# Reading a Nanobody's Interface with a Helical Target

## The target and its site

The target is a DUF2508 family protein from Ligilactobacillus saerimneri, possibly one domain of it. The binder is a nanobody, a single antibody domain that reaches its target mainly through three loops, CDR1, CDR2 and CDR3.

Target sequence: MTKAGEGTKKEPTAIGSNIKHLQEKYSTKIEDWELIAKAHKLAIDTFDEPRDEFEMKNNAVIVSRYKLALDKIVYYKRLLAEVTDE

Starting binder sequence: EVQLQASGGGFVQPGGSLRLSCAASGSISSIGQVGWFRQAPGKEREFVSAISGSGYPFSYYADSVKGRFTISRDNSKNTVYLQMNSLRAEDTATYYCAPLYPYYDDDYEVYWGQGTQVTVSS

Predicted structure:
């Protein structure tokens, strides 16, 4: 005989609390990386033709850091979506 | 991991000047770029200025502060400075400094710290 009882609703669970913590962590990562990306984009938007090899290398480093920041934003947005959606 | 601490804020009248300091807990030359940021109450944190690491000097500024603020670096004192001149009411904010890309660590988390308050008012 199956006992028909009212199931106890347990919310939030330890798993639900960990999901909320991850959501907050990933959102903070996105915000910080977006700010870093904006800073590097501003520098890139002011580049002129490089005058020497040192300026060319410095500009390339800034472009590389910008690209990495964009990759980090995409990465953490994907992680946030995964822990938010089932 | 290197943490940066901002200091030197205060109260000034419009048109006044302040110099902020950003001191590193480790070698600041190993961090690369250091940026200044600010956040006014109820607003998002925004970029102010940045300076490259050692080697070829390179600095840049948000349009709102260009011509008024000057960023500089003194590796012998392990410190980055922000000289703020011709201050305006809209410069009122908490100012933070942080590495823009420290050691390219995948686990990098920005340490904002407490910041330093700048208040520009009559």
């Amino acid at each position: 005989m199956t006992k028909a009882g009212e199931g106890t609703k347990k919310e939030p669970t330890a798993i639900g609390s960990n999901i909320k913590h991850l959501q907050e962590k990933y959102s903070t990562k996105i915000e910080d990386w977006e700010l870093i990306a904006k800073a590097h984009k501003l520098a890139i938007d002011t580049f002129d033709e490089p005058r020497d090899e040192f300026e060319m290398k410095n500009n390339a480093v800034i472009v590389s850091r910008y690209k990495l920041a964009l990759d980090k934003i995409v990465y953490y947005k994907r992680l946030l979506a995964e822990v938010t959606d089932e | 991991e290197v943490q940066l601490q901002a200091s030197g804020g205060g109260f000034v009248q419009p048109g006044g000047s302040l110099r902020l300091s950003c001191a590193a807990s480790g070698s600041i030359s190993s961090i690369g770029q250091v940026g200044w940021f600010r956040q006014a109450p109820g607003k998002e944190r925004e970029f102010v200025s940045a300076i490259s690491g050692s080697g070829y000097p390179f600095s840049y500024y948000a349009d709102s502060v260009k011509g008024r603020f000057t960023i500089s670096r003194d590796n012998s004192k392990n410190t980055v400075y922000l000289q703020m001149n011709s201050l305006r009411a809209e410069d009122t904010a908490t100012y933070y400094c942080a590495p823009l890309y420290p050691y390219y660590d995948d686990d990098y988390e920005v340490y904002w710290g407490q910041g330093t308050q700048v208040t520009v008012s009559s």

Numbering runs sequentially along each chain shown, not by an antibody scheme. The site lies mostly on helices. Its greasy part includes the target's Trp33, Leu35, Ile36, Ala39, Leu42, Ala43, Phe47 and Ile62. Around these sit positive residues (Lys29, Arg51, Arg65, Lys72) and negative ones (Asp32, Glu55).

Structures and outcomes alike are computed, not measured, so experiments could show different effects on binding. Each mutant is built from the incumbent, the best design so far, and replaces it only if predicted to bind better.

## CDR2 meets CDR3: Tyr56 and Leu100

Would you be able to tell whether Tyr56 to Leu, in CDR2, with Leu100 to Pro, in CDR3, damages the interface between this binder and the target? Yes, binding likely suffers, and badly, so the incumbent stays. In the starting design, Tyr56 lies against the target's Phe54 and Glu55, and Leu100 against its Ala39. The mutant's predicted placement is too uncertain to read new contacts from. Proline's rigidity may disturb the loop, but the contacts cannot confirm that or separate the two edits.

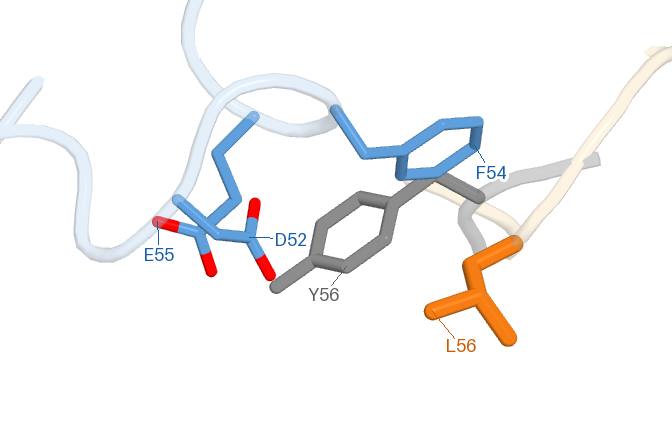
Close-up of Tyr56 to Leu, with the old side chain gray, the new one orange and the target's Asp52, Phe54 and Glu55 blue. Only one of the repeated predictions is pictured each time, with dashes for its possible hydrogen bonds; a bond that most other predictions lack is treated as absent in the text.

## The charged rim: Arg65 and Lys29

Rate Ile31 to Leu and Gly32 to Asp, both in CDR1, plus Glu109 to Asp in CDR3, as positive, negative or null for affinity. Positive, most likely, and the mutant becomes the incumbent. Position 31 has no lasting contact before or after. Asp32 forms a new salt bridge with the target's Arg65. Asp109 keeps Glu109's salt bridge with the target's Lys29 but not its packing there, and the binder's Tyr60 gains a hydrogen bond to the backbone of the target's Ala39. Asp and Glu share a negative charge, which probably explains why the Lys29 pairing survives. The gain itself belongs to the three edits jointly.

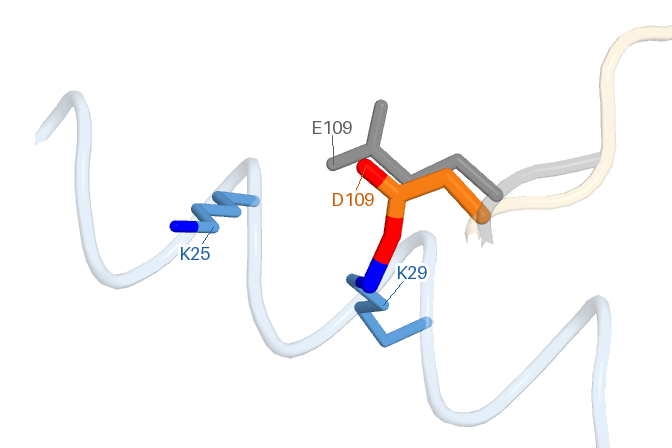
Close-up of Glu109 to Asp, with the target's Lys25 and Lys29.

Does Asp32 to Gly, together with Tyr101 to Gly in CDR3, make this binder a weaker binder of the target? No, a stronger one, by prediction, and both glycines are carried forward. Yet the salt bridge from Asp32 to the target's Arg65 goes, and position 101, which lay against that same arginine, now only grazes it. Elsewhere, the binder's Tyr103 gains contact with the target's Trp33 and Leu68, while Leu100 moves from Ala39 to Ile36. Perhaps the smaller residues leave neighboring side chains more room on the greasy surface; which glycine matters more is unknown.

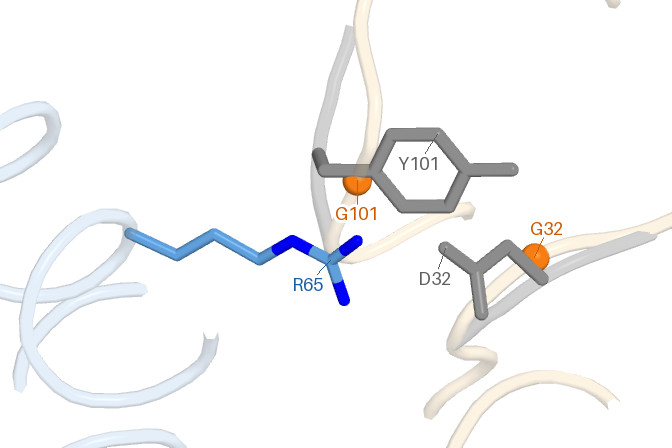
Close-up of Tyr101 to Gly and Asp32 to Gly, with the target's Arg65.

If Gly101 to Tyr and Val110 to Glu, both in CDR3, were adopted, would they be worth keeping for binding purposes? No, binding is predicted to decline with them, and the incumbent stands. Tyr101 does settle against the target's Arg65 again. Val110, however, had rested against the target's Asp32 and Ile36, and Glu110 keeps neither contact, while the whole pose shifts. A negative side chain is probably unwelcome beside Asp32, though the pair of edits was tried only together.

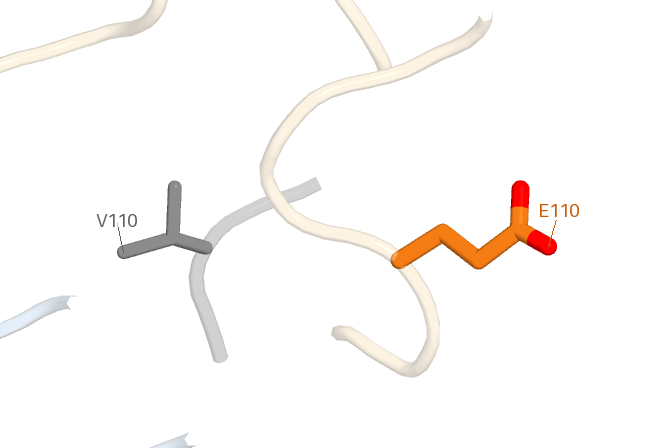
Close-up of Val110 to Glu, with the old binder laid onto the new pose and no target residue close enough to be drawn.

## From CDR1 across to the far end of CDR3

Would you be able to tell whether Gln33 to Tyr, in CDR1, with Tyr56 to Glu, in CDR2, damages the interface? Yes, binding likely suffers, by a large margin, and the mutant is dropped. Gln33 trades its hydrogen bond to the target's Arg65 for packing against Ile62. Glu56 gains a salt bridge with the target's Arg51, but Tyr56's contacts with Phe54, Glu55 and Asn58 vanish. The pose shifts too, costing the binder's Phe58 its contacts with the target's Ala43 and Phe47. One charge pair may not repay the loss of an aromatic ring, but neither edit is isolated.

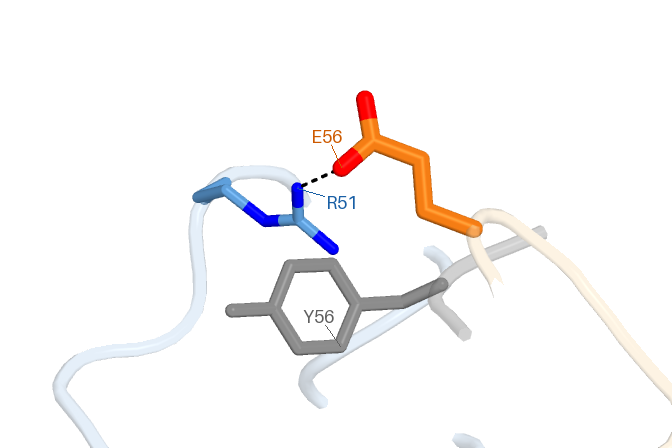
Close-up of Tyr56 to Glu, with the old binder laid onto the new pose and the target's Arg51.

Rate Asp106 to Pro and Val110 to Ile, both in CDR3, as positive, negative or null for affinity. Null, most likely, so the incumbent stays. Position 106 makes its hydrogen bond to the target's Lys72 through its backbone, and Pro106 retains it. Ile110 keeps Val110's contacts with the target's Asp32 and Ile36 and adds Trp33. Ile is only a little larger than Val and just as greasy, which probably makes it an easy substitute.

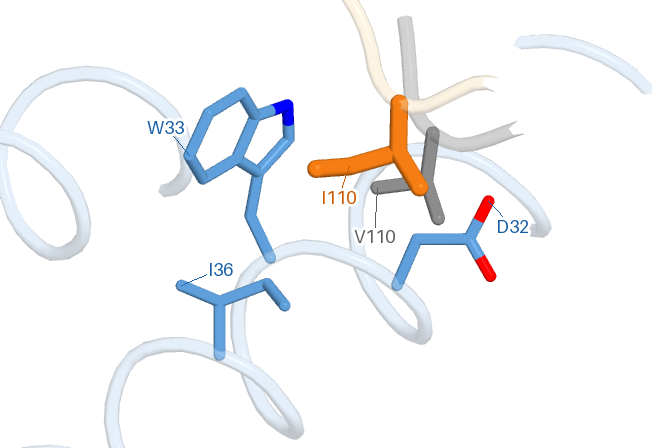
Close-up of Val110 to Ile, with the target's Asp32, Trp33 and Ile36.

## The CDR3 loop over Trp33, Ile36 and His40

Does Leu100 to Phe with Tyr108 to Arg make this binder a weaker binder of the target? Yes, much weaker, the model predicts, and the edits are not kept. In the incumbent, Leu100 rests against the target's Ile36 and makes a backbone hydrogen bond to His40. Phe100 lies against Ala39 and His40 instead, without that bond. Tyr108 sits against the target's Trp33, which Arg108 hardly reaches. The pose shifts, and the binder's Phe58 leaves Ala43, Phe47 and Ile62. A charged chain is probably a poorer partner for Trp33 than a ring, but the blame may be shared.

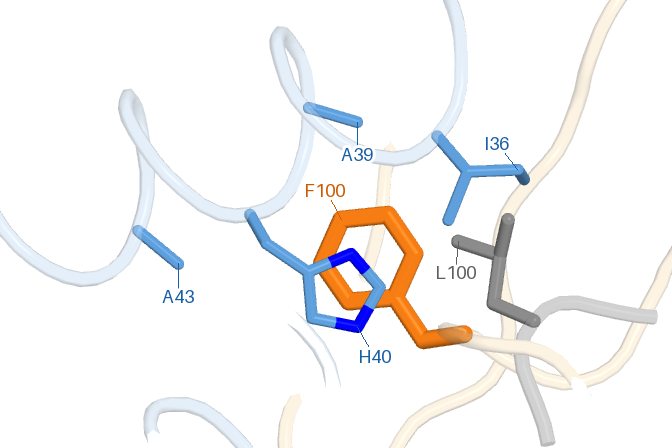
Close-up of Leu100 to Phe, with the target's Ile36, Ala39, His40 and Ala43.

If Leu100 to Ile and Gly101 to Pro were adopted, would they be worth keeping for binding purposes? No, binding is expected to decline sharply with them, and the incumbent remains. Ile100 moves off the target's Ile36 onto His40 and loses the backbone hydrogen bond there. Pro101 grazes Arg65 much as Gly101 did. Further away, the binder's Tyr103 loses the target's Trp33, and Gln33 its hydrogen bond to Arg65. Swapping flexible glycine for rigid proline may disturb the loop, though the change at 100 could matter as much.

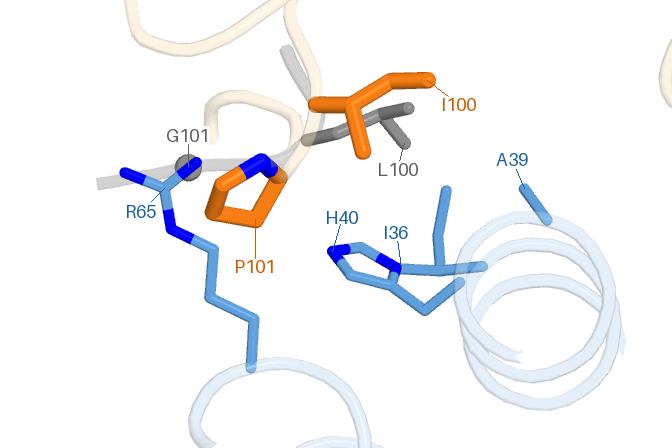
Close-up of Leu100 to Ile and Gly101 to Pro, with the target's Ile36, Ala39, His40 and Arg65.

Would you be able to tell whether Tyr56 to Ser with Leu100 to Thr damages the interface? Yes, binding likely suffers heavily, and the incumbent holds its place. Tyr56 had a hydrogen bond to the target's Arg51 and contacts with Phe54, Glu55 and Asn58; Ser56 only brushes Phe54. Thr100 only brushes His40, leaving Ile36. The binder's Ser52 gains a hydrogen bond to the target's Asn58, evidently too little to compensate. Two small, polar side chains probably cover too little of the surface.

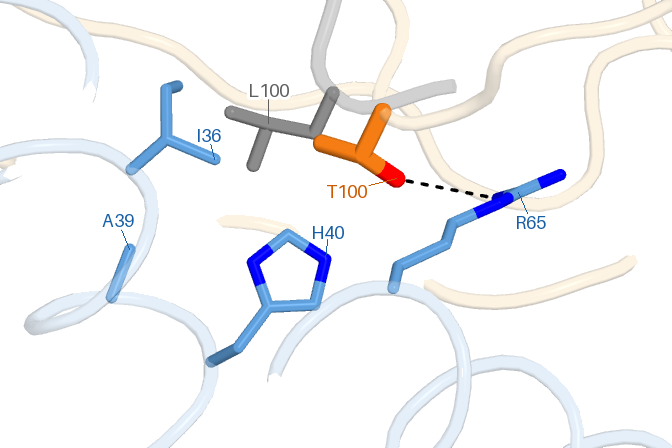
Close-up of Leu100 to Thr, with the target's Ile36, Ala39, His40 and Arg65.

Rate Tyr103 to Lys and Tyr108 to Trp, both in CDR3, as positive, negative or null for affinity. Negative, most likely, so neither is adopted. Trp108 still lies against the target's Trp33. Lys103 gives up Tyr103's contacts with Trp33 and Leu68 and ends up near Arg65. Positive charge near positive charge is unfavorable, which casts more suspicion on Lys103, without proving it.

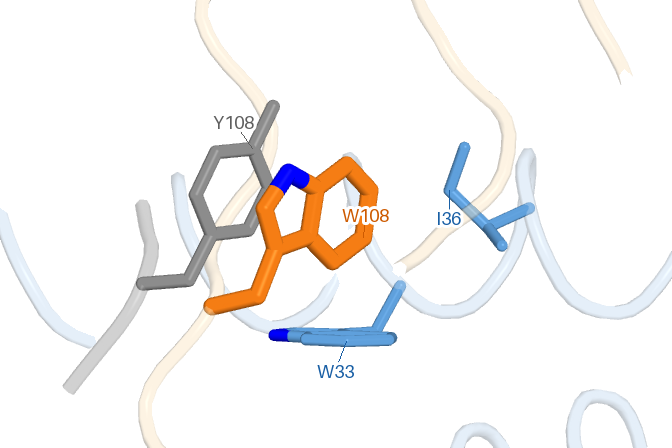
Close-up of Tyr108 to Trp, with the target's Trp33 and Ile36.

Does Leu100 to Val with Tyr108 to Val make this binder a weaker binder of the target? Yes, far weaker, by prediction, and the incumbent is unchanged. Val100 stays against the target's Ile36 but loses the backbone hydrogen bond to His40. Val108 leaves Trp33 and merely grazes Lys29. A new salt bridge between the binder's Asp106 and the target's Lys72 does not rescue the mutant. Val has no aromatic ring to offer Trp33, a likely part of the problem.

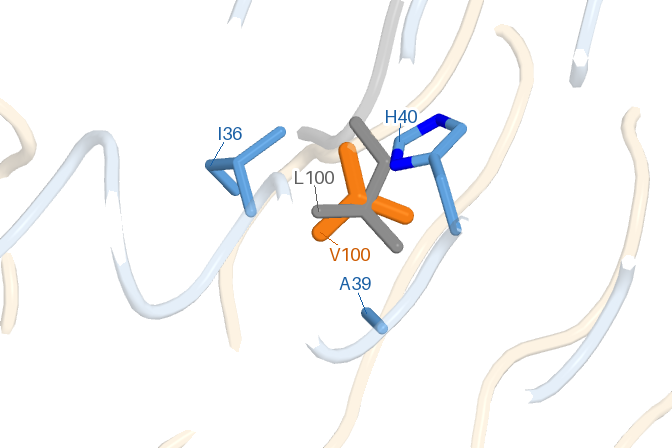
Close-up of Leu100 to Val, with the target's Ile36, Ala39 and His40.

## Phe58 and the acidic stretch of CDR3

If Phe58 to Trp, in CDR2, and Val110 to Leu, in CDR3, were adopted, would they be worth keeping for binding purposes? No, binding is predicted to decline greatly with them, and the incumbent stays. Phe58 nestles against the target's Ala43, Phe47 and Ile62; Trp58 has only faint contact with Ala43 and Asn58. Leu110 keeps Val110's contacts with Asp32 and Ile36. The larger Trp may simply not fit where Phe does, though the edits are not separated.

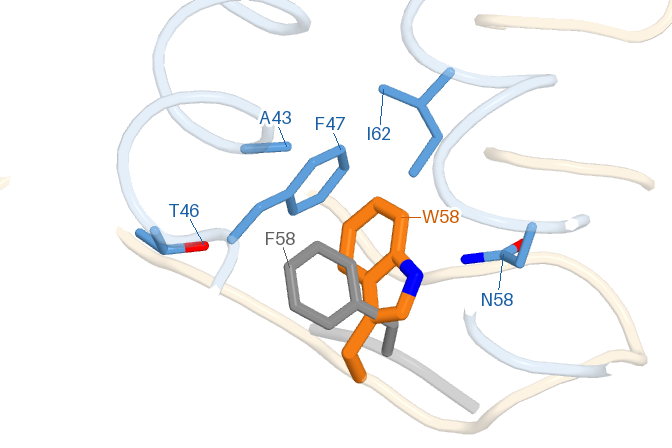
Close-up of Phe58 to Trp, with the target's Ala43, Thr46, Phe47, Asn58 and Ile62.

Would you be able to tell whether Phe58 to Leu with Asp106 to Leu damages the interface? No, binding likely holds, and with no gain the incumbent stays. Leu58 remains near the target's Ala43, Phe47 and Ile62, though more lightly than Phe58. Leu106 keeps the backbone hydrogen bond to Lys72. Leu is smaller than Phe but still greasy, which probably suits this spot.

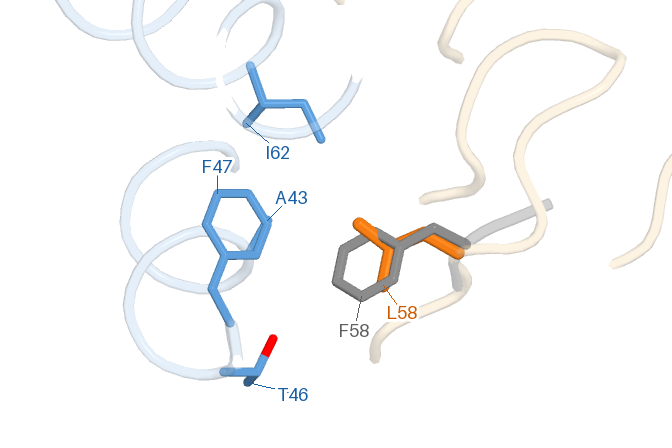
Close-up of Phe58 to Leu, with the target's Ala43, Thr46, Phe47 and Ile62.

Rate Gly101 to Arg and Asp109 to Met, both in CDR3, as positive, negative or null for affinity. Negative, most likely, and strongly so; the mutant is set aside. Arg101 lies against the target's Arg65, like charge facing like. Met109 still touches Lys29 but cannot keep Asp109's salt bridge. Both edits probably worsen the charge balance against a positive rim, and their shares cannot be told apart.

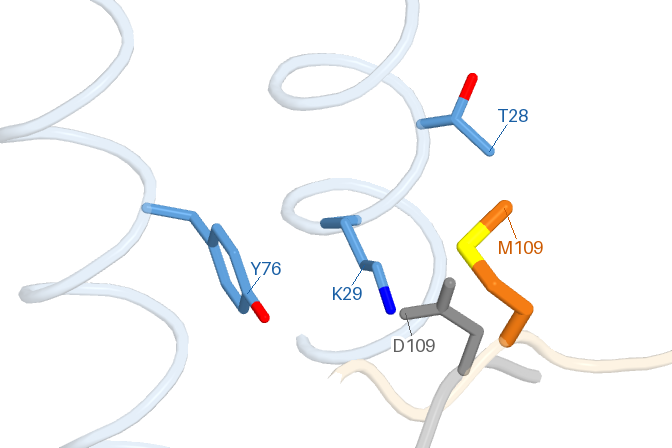
Close-up of Asp109 to Met, with the target's Thr28, Lys29 and Tyr76.

Does Leu100 to Gly with Tyr108 to Leu make this binder a weaker binder of the target? Yes, much weaker, as modelled, and the incumbent continues. Gly100 only skims the target's Ile36, His40 and Arg65, and Leu108 has no lasting contact where Tyr108 met Trp33. The pose shifts, and the binder's Tyr56 loses Phe54. Gly has no side chain to cover the greasy surface, a likely part of the loss.

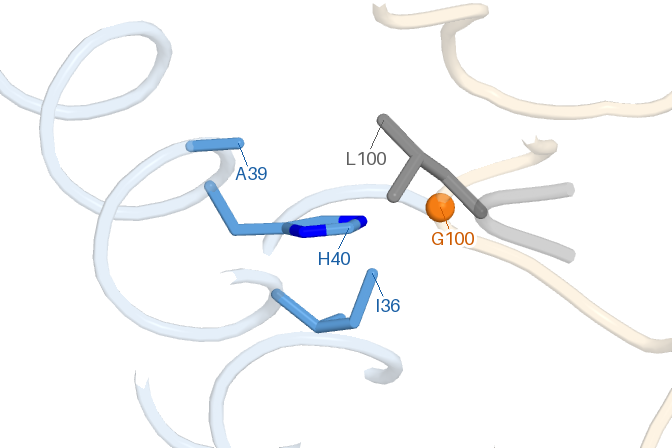
Close-up of Leu100 to Gly, with the target's Ile36, Ala39 and His40.

## CDR2 along Phe54, Glu55 and Asn58

If Tyr56 to Asn, Asp109 to Ser and Val110 to Ala were adopted, would they be worth keeping for binding purposes? No, binding is predicted to decline with them, and the incumbent stands. Asn56 loses the hydrogen bond to the target's Arg51 and only skims Phe54 and Glu55. Ser109 loses the salt bridge with Lys29, and Ala110 the contacts with Asp32 and Ile36. All three replacements are smaller, so they probably reach less of the target.

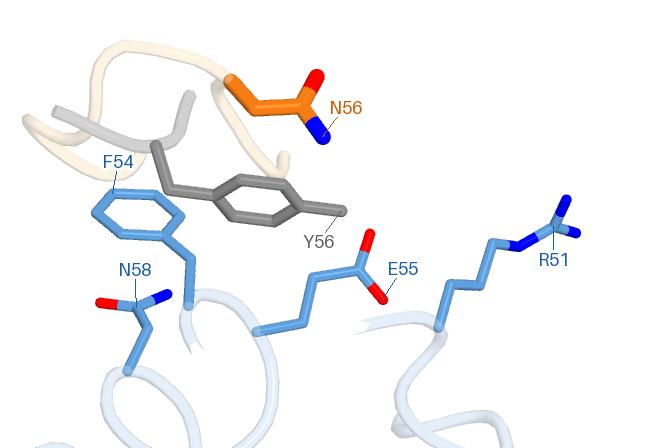
Close-up of Tyr56 to Asn, with the target's Arg51, Phe54, Glu55 and Asn58.

Would you be able to tell whether Tyr56 to Met with Phe58 to Tyr damages the interface? Yes, binding likely suffers, and the incumbent is kept. Met56 holds on to the target's Glu55 but loses Arg51, Phe54 and Asn58. Tyr58 leaves Ala43, Phe47 and Ile62 for light contact with Glu55, Asn58 and Asn59. Tyr is more polar than Phe, perhaps a drawback in a greasy spot.

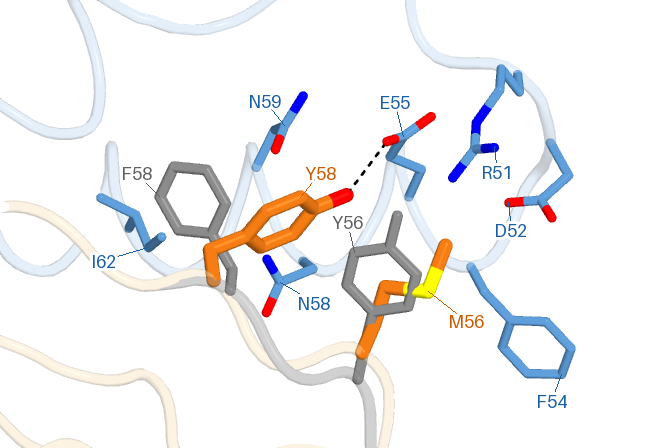
Close-up of Phe58 to Tyr and Tyr56 to Met, with the target's Arg51, Asp52, Phe54, Glu55, Asn58, Asn59 and Ile62.

Rate Gly53 to Thr and Ser54 to Asn, both in CDR2, as positive, negative or null for affinity. Positive, most likely, and the mutant becomes the incumbent. Asn54 forms a hydrogen bond to the target's Asn58, where Ser54 had no lasting contact; Thr53 touches nothing consistently. The binder's Leu100 gains Ala39 and Tyr60 gains Thr46, while Gln33 gives up its hydrogen bond to Arg65 and packs against Ile62. Asn's polar side chain suits a polar partner, a plausible source of some of the gain.

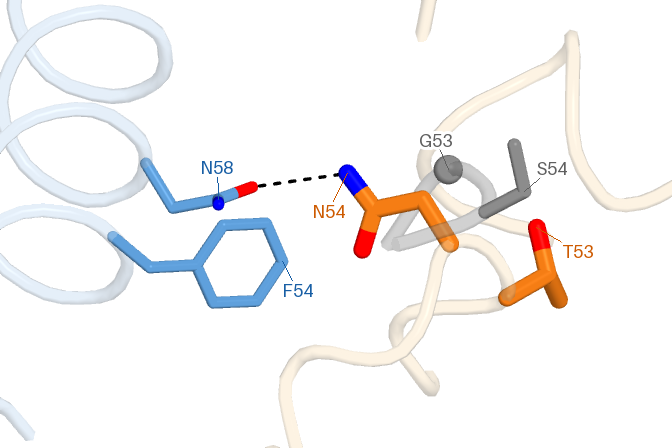
Close-up of Ser54 to Asn and Gly53 to Thr, with the target's Phe54 and Asn58.

## The assembled interface

This last mutant is the overall best, predicted to bind far better than the start. It differs by Leu31, Thr53, Asn54, Gly101 and Asp109.

Final binder sequence: EVQLQASGGGFVQPGGSLRLSCAASGSISSLGQVGWFRQAPGKEREFVSAISTNGYPFSYYADSVKGRFTISRDNSKNTVYLQMNSLRAEDTATYYCAPLGPYYDDDYDVYWGQGTQVTVSS

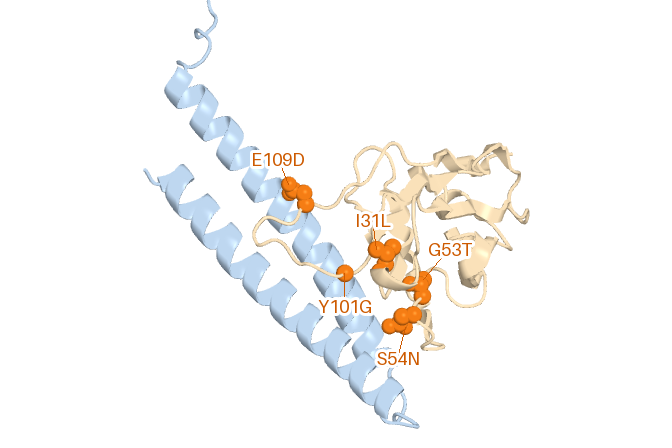
The whole final complex, with the target pale blue, the binder pale orange and the side chains that differ from the start shown as orange spheres.

## What this target wants from a binder

The predictions favor Tyr at 56, spanning the target's Phe54, Glu55 and Asn58; all five replacements lost, though always alongside other edits. They favor Leu at 100, near Ile36, Ala39 and His40, where six replacements lost heavily, again never alone. Position 58 wants a greasy side chain of moderate size: Phe or Leu, rather than Trp or Tyr.

Aromatic rings at 103 and 108 suit Trp33, and an acid at 109 suits Lys29. Position 110 accepts Val or Ile, while Glu looks risky beside Asp32. Position 106 tolerates change, since its backbone makes the contact. Asn54 offers a useful polar link to Asn58.

At 101, small, flexible Gly is favored over Tyr, Pro or Arg, with the usual doubt about paired edits. Best avoided are added positive charge near Arg65 and small or polar replacements where the binder covers the greasy surface.